# Point mutations in a nanobody designed against a Rhizobium DUF86 protein

The starting design was a 117-residue nanobody (VHH), modelled against a mostly helical surface of a DUF86 domain-containing protein from Rhizobium.

Target sequence: MSHGVITEIREARKVLLTLSIKDRELLVRRIVDEIHAVRNNDLSNGLFANSAGFDHLIAHTYDTIPSIARMDDENFGIVLDQFAELLNTVASILRGQPTVLH

Starting design: QLQLVESGGGLVQAGGSLRLSCTASGSTDSMGWFRQGPGKEREFVAVIAKYTGITYYVDSVKGRFTISRDNAKNTLYLQMNSLKSEDTAVYYCAALKSSYDSDSLYWGKGTRVTVSS

Co-folded model of the target and the binder:
């Protein structure tokens, strides 16, 4: 669920100096797994259909997890903010649409 | 707190164009457009991210609508081309206050777009 991952990003962002490279790799993997799950669950609704940018981001992130985790603290924090923005944006789009009753 | 003011709505013939604007009272994260047509539920139209500039559009407007933003002016735009009668709706600006505030989606009052056939 995106809310849980966004909370995890927020908490990690507060304590960046305490995160080992391994901690960062695991966090980024959980983030991209959530982004990937959101993409897969959108298949029938079409909200992100034909989003080459979204699919490219997923593939590129999986390929570069070790590089992302080894960024300095400032740059890693920026990447976390971008992931939180993406997940929060998707969640907000879903909240902004009407919910089917029953 | 965060206030969003839309403008640019009006009456236009099918095939025509309109440009919507939305000015925010302060800085925002992602911004987007939703619309509600007569007798219909509100639907997503387009969104643009602040940091990456990545955009998403509902399929029915792809290739016809372009979302953009001017972060220095806190202003969001929607260029609507090749308008169709099904685009008739009240268009709402929406914004996130921050990257991490998933519970605070802010809304404008809307601007009416009417596409006559």
């Amino acid at each position: 669920m995106s809310h849980g991952v966004i909370t995890e990003i927020r908490e990690a962002r507060k304590v960046l100096l305490t995160l080992s490279i391994k901690d960062r790799e695991l966090l980024v993997r959980r983030i991209v797994d959530e982004i990937h799950a959101v993409r897969n669950n959108d298949l029938s609704n079409g909200l992100f259909a034909n989003s080459a940018g979204f699919d490219h981001l997923i593939a590129h992130t999986y390929d570069t997890i070790p590089s992302i985790a080894r960024m300095d603290d400032e740059n890693f924090g920026i990447v976390l903010d971008q992931f939180a923005e993406l997940l929060n944006t998707v969640a907000s789009i879903l909240r902004g649409q009407p919910t089917v009753l029953h | 707190q965060l206030q969003l003011v839309e403008s640019g709505g009006g009456l236009v013939q099918a095939g025509g164009s309109l440009r919507l604007s939305c000015t925010a009272s302060g800085s925002t994260d992602s911004m987007g457009w939703f619309r509600q047509g007569p007798g219909k539920e509100r639907e997503f139209v387009a969104v643009i991210a602040k940091y990456t500039g990545i955009t998403y559009y509902v399929d029915s407007v792809k290739g016809r609508f372009t979302i953009s933003r001017d972060n220095a002016k806190n202003t969001l735009y929607l260029q609507m081309n090749s308008l169709k009668s099904e685009d008739t709706a009240v268009y709402y600006c929406a914004a996130l206050k921050s990257s991490y505030d998933s519970d605070s989606l802010y809304w404008g009052k809307g601007t009416r777009v009417t596409v006559s056939s």

Residues are numbered sequentially along each chain, not by an antibody scheme. The binder's three loops gathered around the target helix carrying E85, N88 and T89, with binder Y100 reaching across to target I9 and R10. Framework residues covered target L47, F48 and the stretch around I93 and G96. All structures and binding effects described here, however plausible, were computed and not measured.

## A49K

Binder A49 only grazed target E85. Once A49K was made, the predicted interaction was severely undermined. No reliable pose emerged, perhaps because lysine was too large to fit, despite its complementary charge.

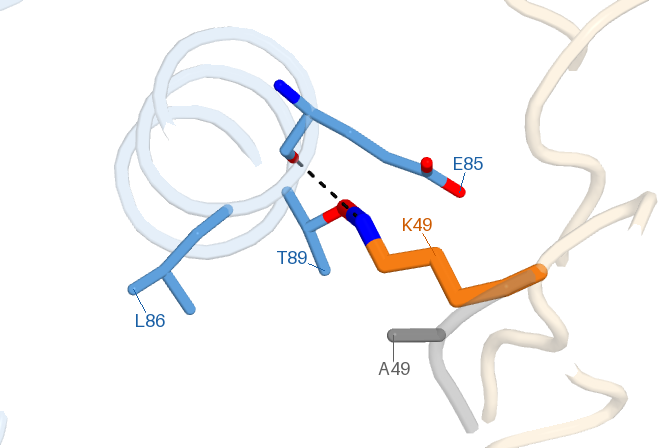
A49K near target E85, L86 and T89, with the old side chain in gray, the new one in orange and target residues in blue. Dashes in these pictures mark polar contacts in a single prediction; the description keeps to bonds found in a majority of the models.

## S99E

Binder S99, in the third loop, rested on target E85 and made a backbone hydrogen bond to target N88. With S99E, predicted binding improved over the starting design, and the mutation was kept. Glutamate retained both contacts and added target A84, while binder F34 gained target I93 and Q97, and binder S102 bonded to target H3. These gains apparently outweighed the like charge of nearby target D81.

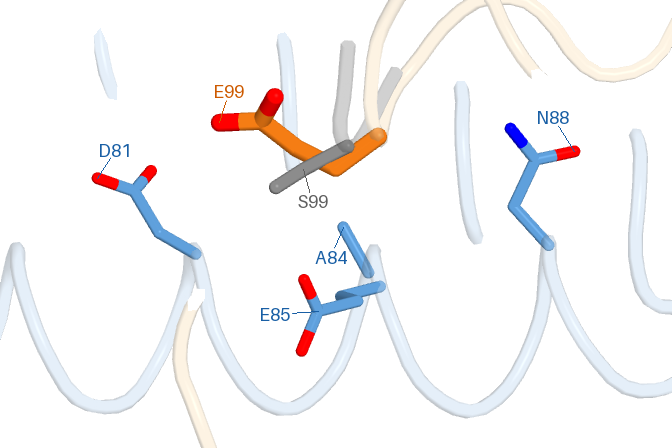
S99E with target D81, A84, E85 and N88.

## Y56T

Binder Y56 lay against target F48. The complex bearing Y56T was predicted to be looser than with the best design so far. Threonine merely brushed target S51, and contacts elsewhere were both gained and lost. It was probably too short to cover this hydrophobic patch.

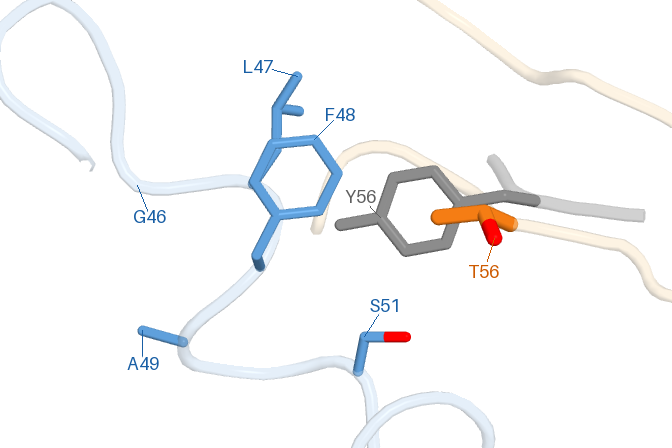
Y56T beside target L47, F48 and S51.

## S30N

Binder S30, in the first loop, touched and hydrogen-bonded to target T89. The predicted affinity of the S30N variant came out far behind the best design so far. The binder could not be placed with confidence, suggesting that the larger amide was a poor substitute for a compact hydroxyl.

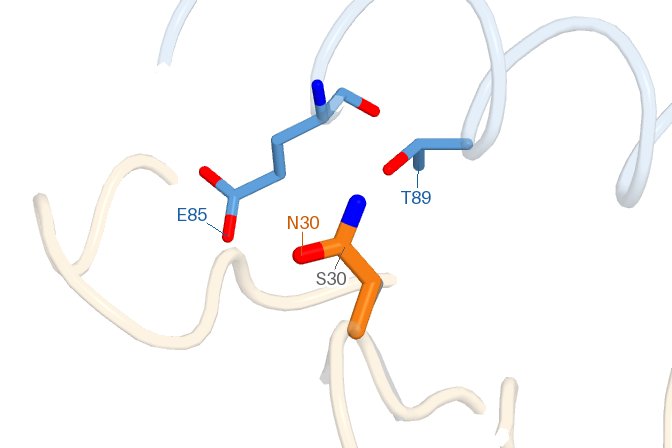
S30N laid onto the earlier design's pose, with target E85 and T89.

## Y100L

Binder Y100 contacted target I9, R10, D81 and A84, with a hydrogen bond to D81 and a backbone bond to R10. Y100L was expected to leave the binder much less able to bind. No dependable pose resulted, possibly because leucine lacked the ring and hydroxyl that linked the two target helices.

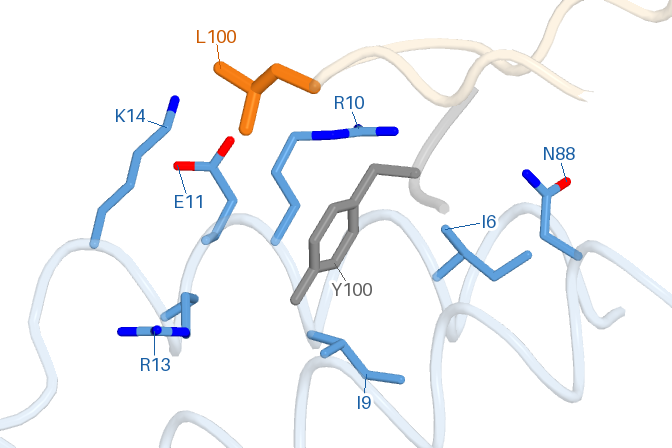
Y100L laid onto the earlier design's pose, near target I9, R10 and R13.

## D101H

Binder D101 made a backbone hydrogen bond to target N88. Once D101H was introduced, the modelled interaction was greatly weakened. The pose became uncertain, which a backbone contact alone did not explain; aspartate may have supported the loop's shape.

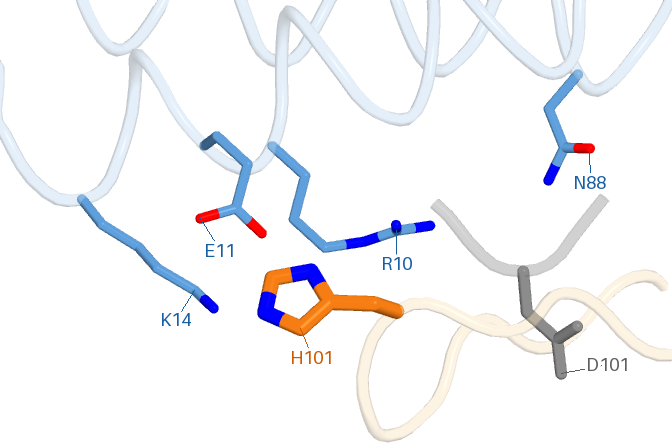
D101H laid onto the earlier design's pose, with target R10, E11, K14 and N88.

## Y100F

Y100F removed only the hydroxyl of binder Y100, the residue hydrogen-bonded to target D81. Predicted binding deteriorated sharply versus the best design so far. No trustworthy pose remained even with the ring intact, implying that the hydroxyl was an important anchor.

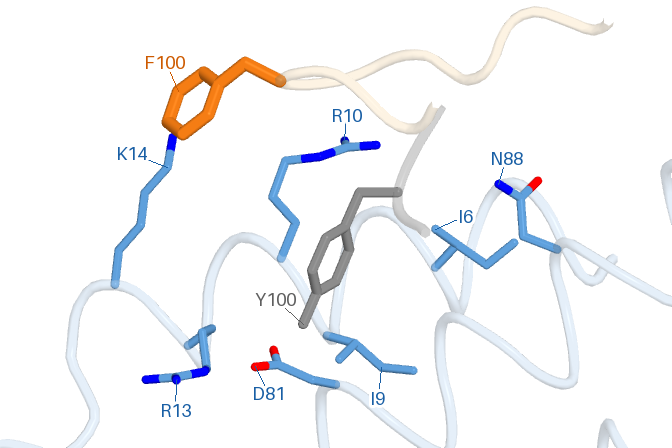
Y100F laid onto the earlier design's pose, near target I9, R10 and D81.

## T52K

Binder T52, in the second loop, touched target Q82 and held target E85 through side-chain and backbone hydrogen bonds. The complex bearing T52K was predicted to be far looser than with the best design so far. Its geometry was unresolved. Although opposite in charge to E85, the long lysine probably could not reproduce threonine's close-range bonding.

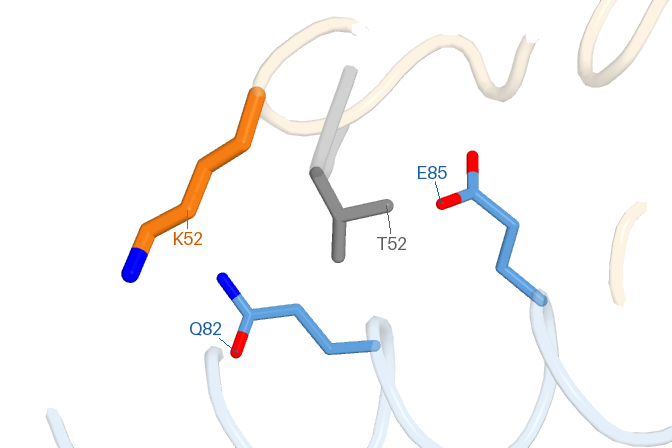
T52K laid onto the earlier design's pose, with target Q82 and E85.

## L96F

Binder L96 sat against target N88 and S92. The computed affinity of the L96F variant fell far behind the best design so far. No convincing pose was found, perhaps because the rigid ring crowded the target helix.

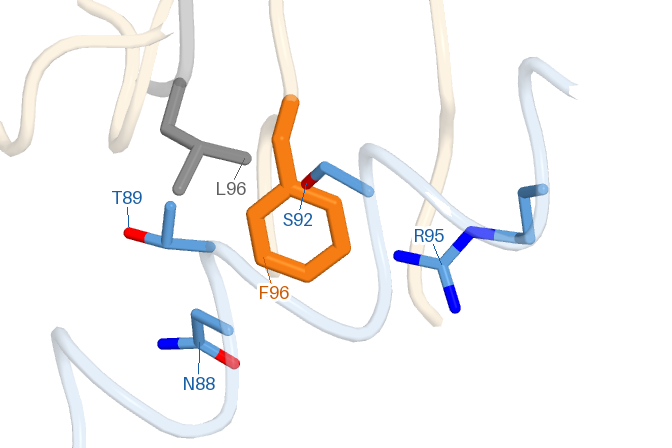
L96F with target N88, T89, S92 and R95.

## Y100N

Y100N put a short polar amide where tyrosine spanned target I9, R10, D81 and A84. It was expected to leave the binder far less able to engage the target. The binder had no secure placement, suggesting that hydrogen-bonding capacity was insufficient without tyrosine's reach.

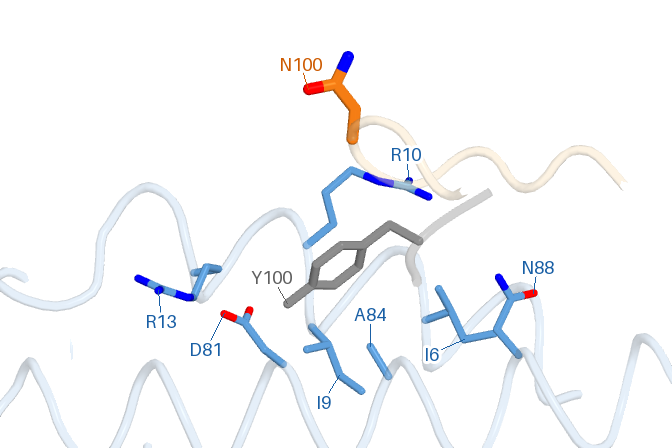
Y100N laid onto the earlier design's pose, near target I9, R10, D81 and A84.

## E99D

Binder E99 lay on target A84 and E85, close to D81, with a backbone bond to N88. Once E99D shortened it, the predicted interaction was badly undermined, and no clear pose emerged. Since charge was unchanged, glutamate's advantage probably lay in its length, which could allow packing while easing repulsion from the target's acids.

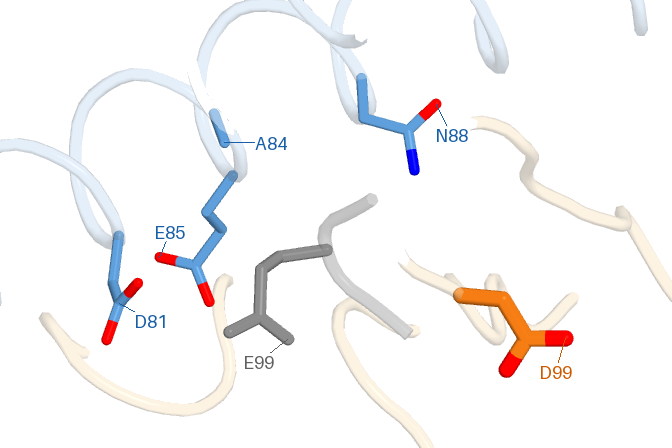
E99D laid onto the earlier design's pose, with target D81, A84, E85 and N88.

## Y100V

Y100V substituted a small, branched side chain for the tyrosine between target R10 and D81. Modelled binding deteriorated steeply versus the best design so far. The pose was again unreliable, consistent with a need for both the ring and its hydroxyl.

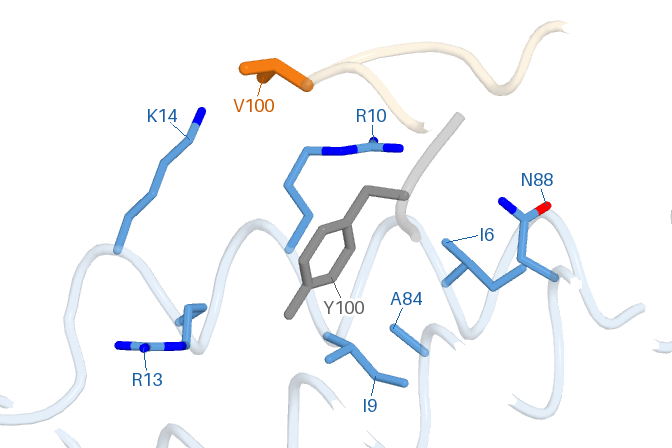
Y100V laid onto the earlier design's pose, near target I9, R10 and A84.

## D29N

Binder D29 touched target E85, bringing two negative charges together. The complex bearing D29N was predicted to be tighter than with the best design so far, and the mutation was carried forward with S99E. Asparagine stayed against E85 and hydrogen-bonded to it, although binder F34 lost target I93. A neutral amide of similar size likely turned a repulsive contact into an attractive one.

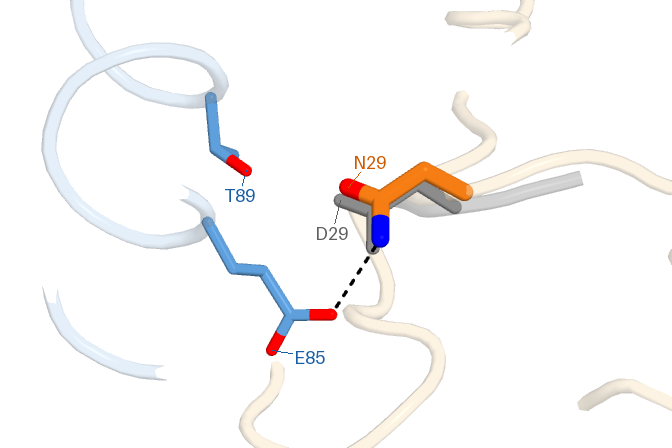
D29N with target E85 and T89.

## Y56F

Binder Y56 now rested on target L47 and F48. The predicted affinity of the Y56F variant came out ahead of the best design so far, and the mutation joined D29N and S99E. Phenylalanine kept target F48 and exchanged L47 for L86, V90 and I93, while binder L105 lost target S92. Without its hydroxyl, the ring presumably settled more readily among these nonpolar side chains.

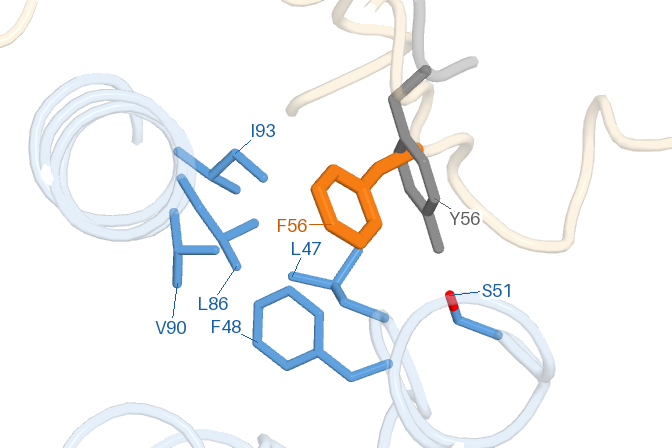
Y56F among target L47, F48, L86, V90 and I93.

## D101L

Binder D101 still made its backbone bond to target N88. D101L was expected to leave the binder much less able to bind. Leucine reached target I6, but the N88 bond disappeared, as did the bond from binder S102 to target H3. Target Q97 also lost its contact with binder F34 and its backbone bond with binder F44. As with D101H, removing aspartate may have disturbed the loop.

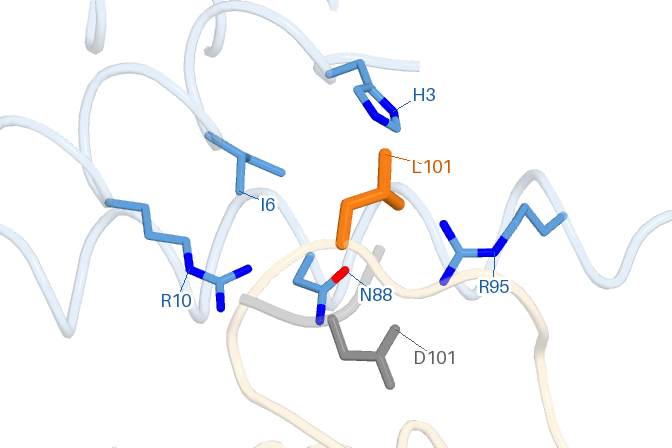
D101L with target H3, I6, R10, N88 and R95.

## N29R

Binder N29 touched and hydrogen-bonded to target E85. Once N29R was made, the predicted interaction was weakened. Arginine touched E85 without bonding to it, and binder T52 lost its bonds to that glutamate while binder S30 gained some. The bulky side chain seemingly rearranged this network at a cost that opposite charge did not repay.

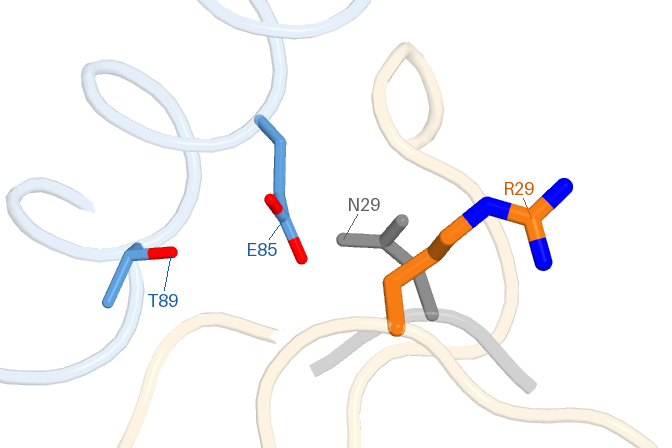
N29R with target E85 and T89.

## S102W

Binder S102 hydrogen-bonded to target H3 and made a backbone bond to target R95. With S102W, predicted binding held about steady versus the best design so far, and serine was retained. Tryptophan kept the R95 bond and lay against target S2, H3, I6 and A91, but lost the hydrogen bond to H3. The gain and loss may have cancelled.

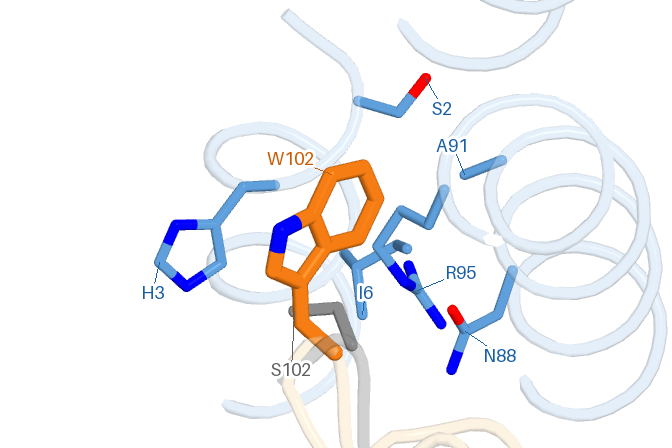
S102W near target S2, H3, I6, A91 and R95.

## D29N/Y56F/S99E

The overall best design carried D29N/Y56F/S99E. It was predicted to bind far better than the starting design, with moderate confidence in the modelled interface.

Final design: QLQLVESGGGLVQAGGSLRLSCTASGSTNSMGWFRQGPGKEREFVAVIAKYTGITFYVDSVKGRFTISRDNAKNTLYLQMNSLKSEDTAVYYCAALKSEYDSDSLYWGKGTRVTVSS

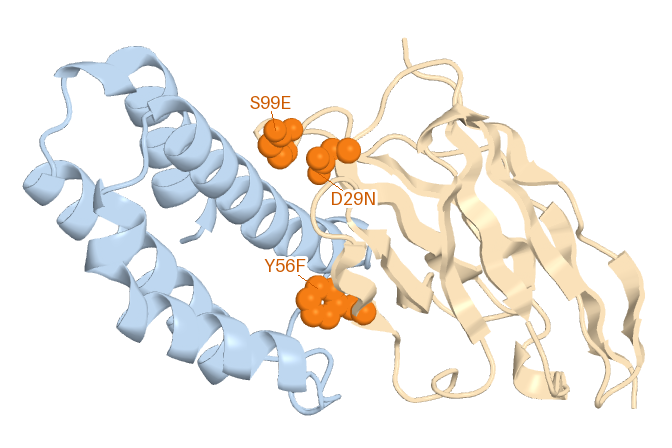
The whole final complex, with the target in pale blue, the binder in pale orange and the D29N/Y56F/S99E side chains as orange spheres.

The predictions favored a binder that surrounded target E85 and T89 with compact, neutral side chains: asparagine at 29, serine at 30, alanine at 49 and threonine at 52. In the binder's third loop, they favored leucine at 96, glutamate at 99 against target A84, aspartate at 101, and tyrosine at 100, which bridged two helices and tolerated none of the replacements tried. Binder position 102 accepted either serine or tryptophan. At binder position 56, phenylalanine best suited the hydrophobic patch of target F48, L86, V90 and I93. A tyrosine hydroxyl thus appeared valuable beside target D81 but costly in nonpolar surroundings.

The predictions argued against placing long, positive side chains near target E85 merely to match its charge. They also disfavored enlarging binder residues 30 or 96, shortening 56 to threonine or 99 to aspartate, and replacing binder Y100 or D101.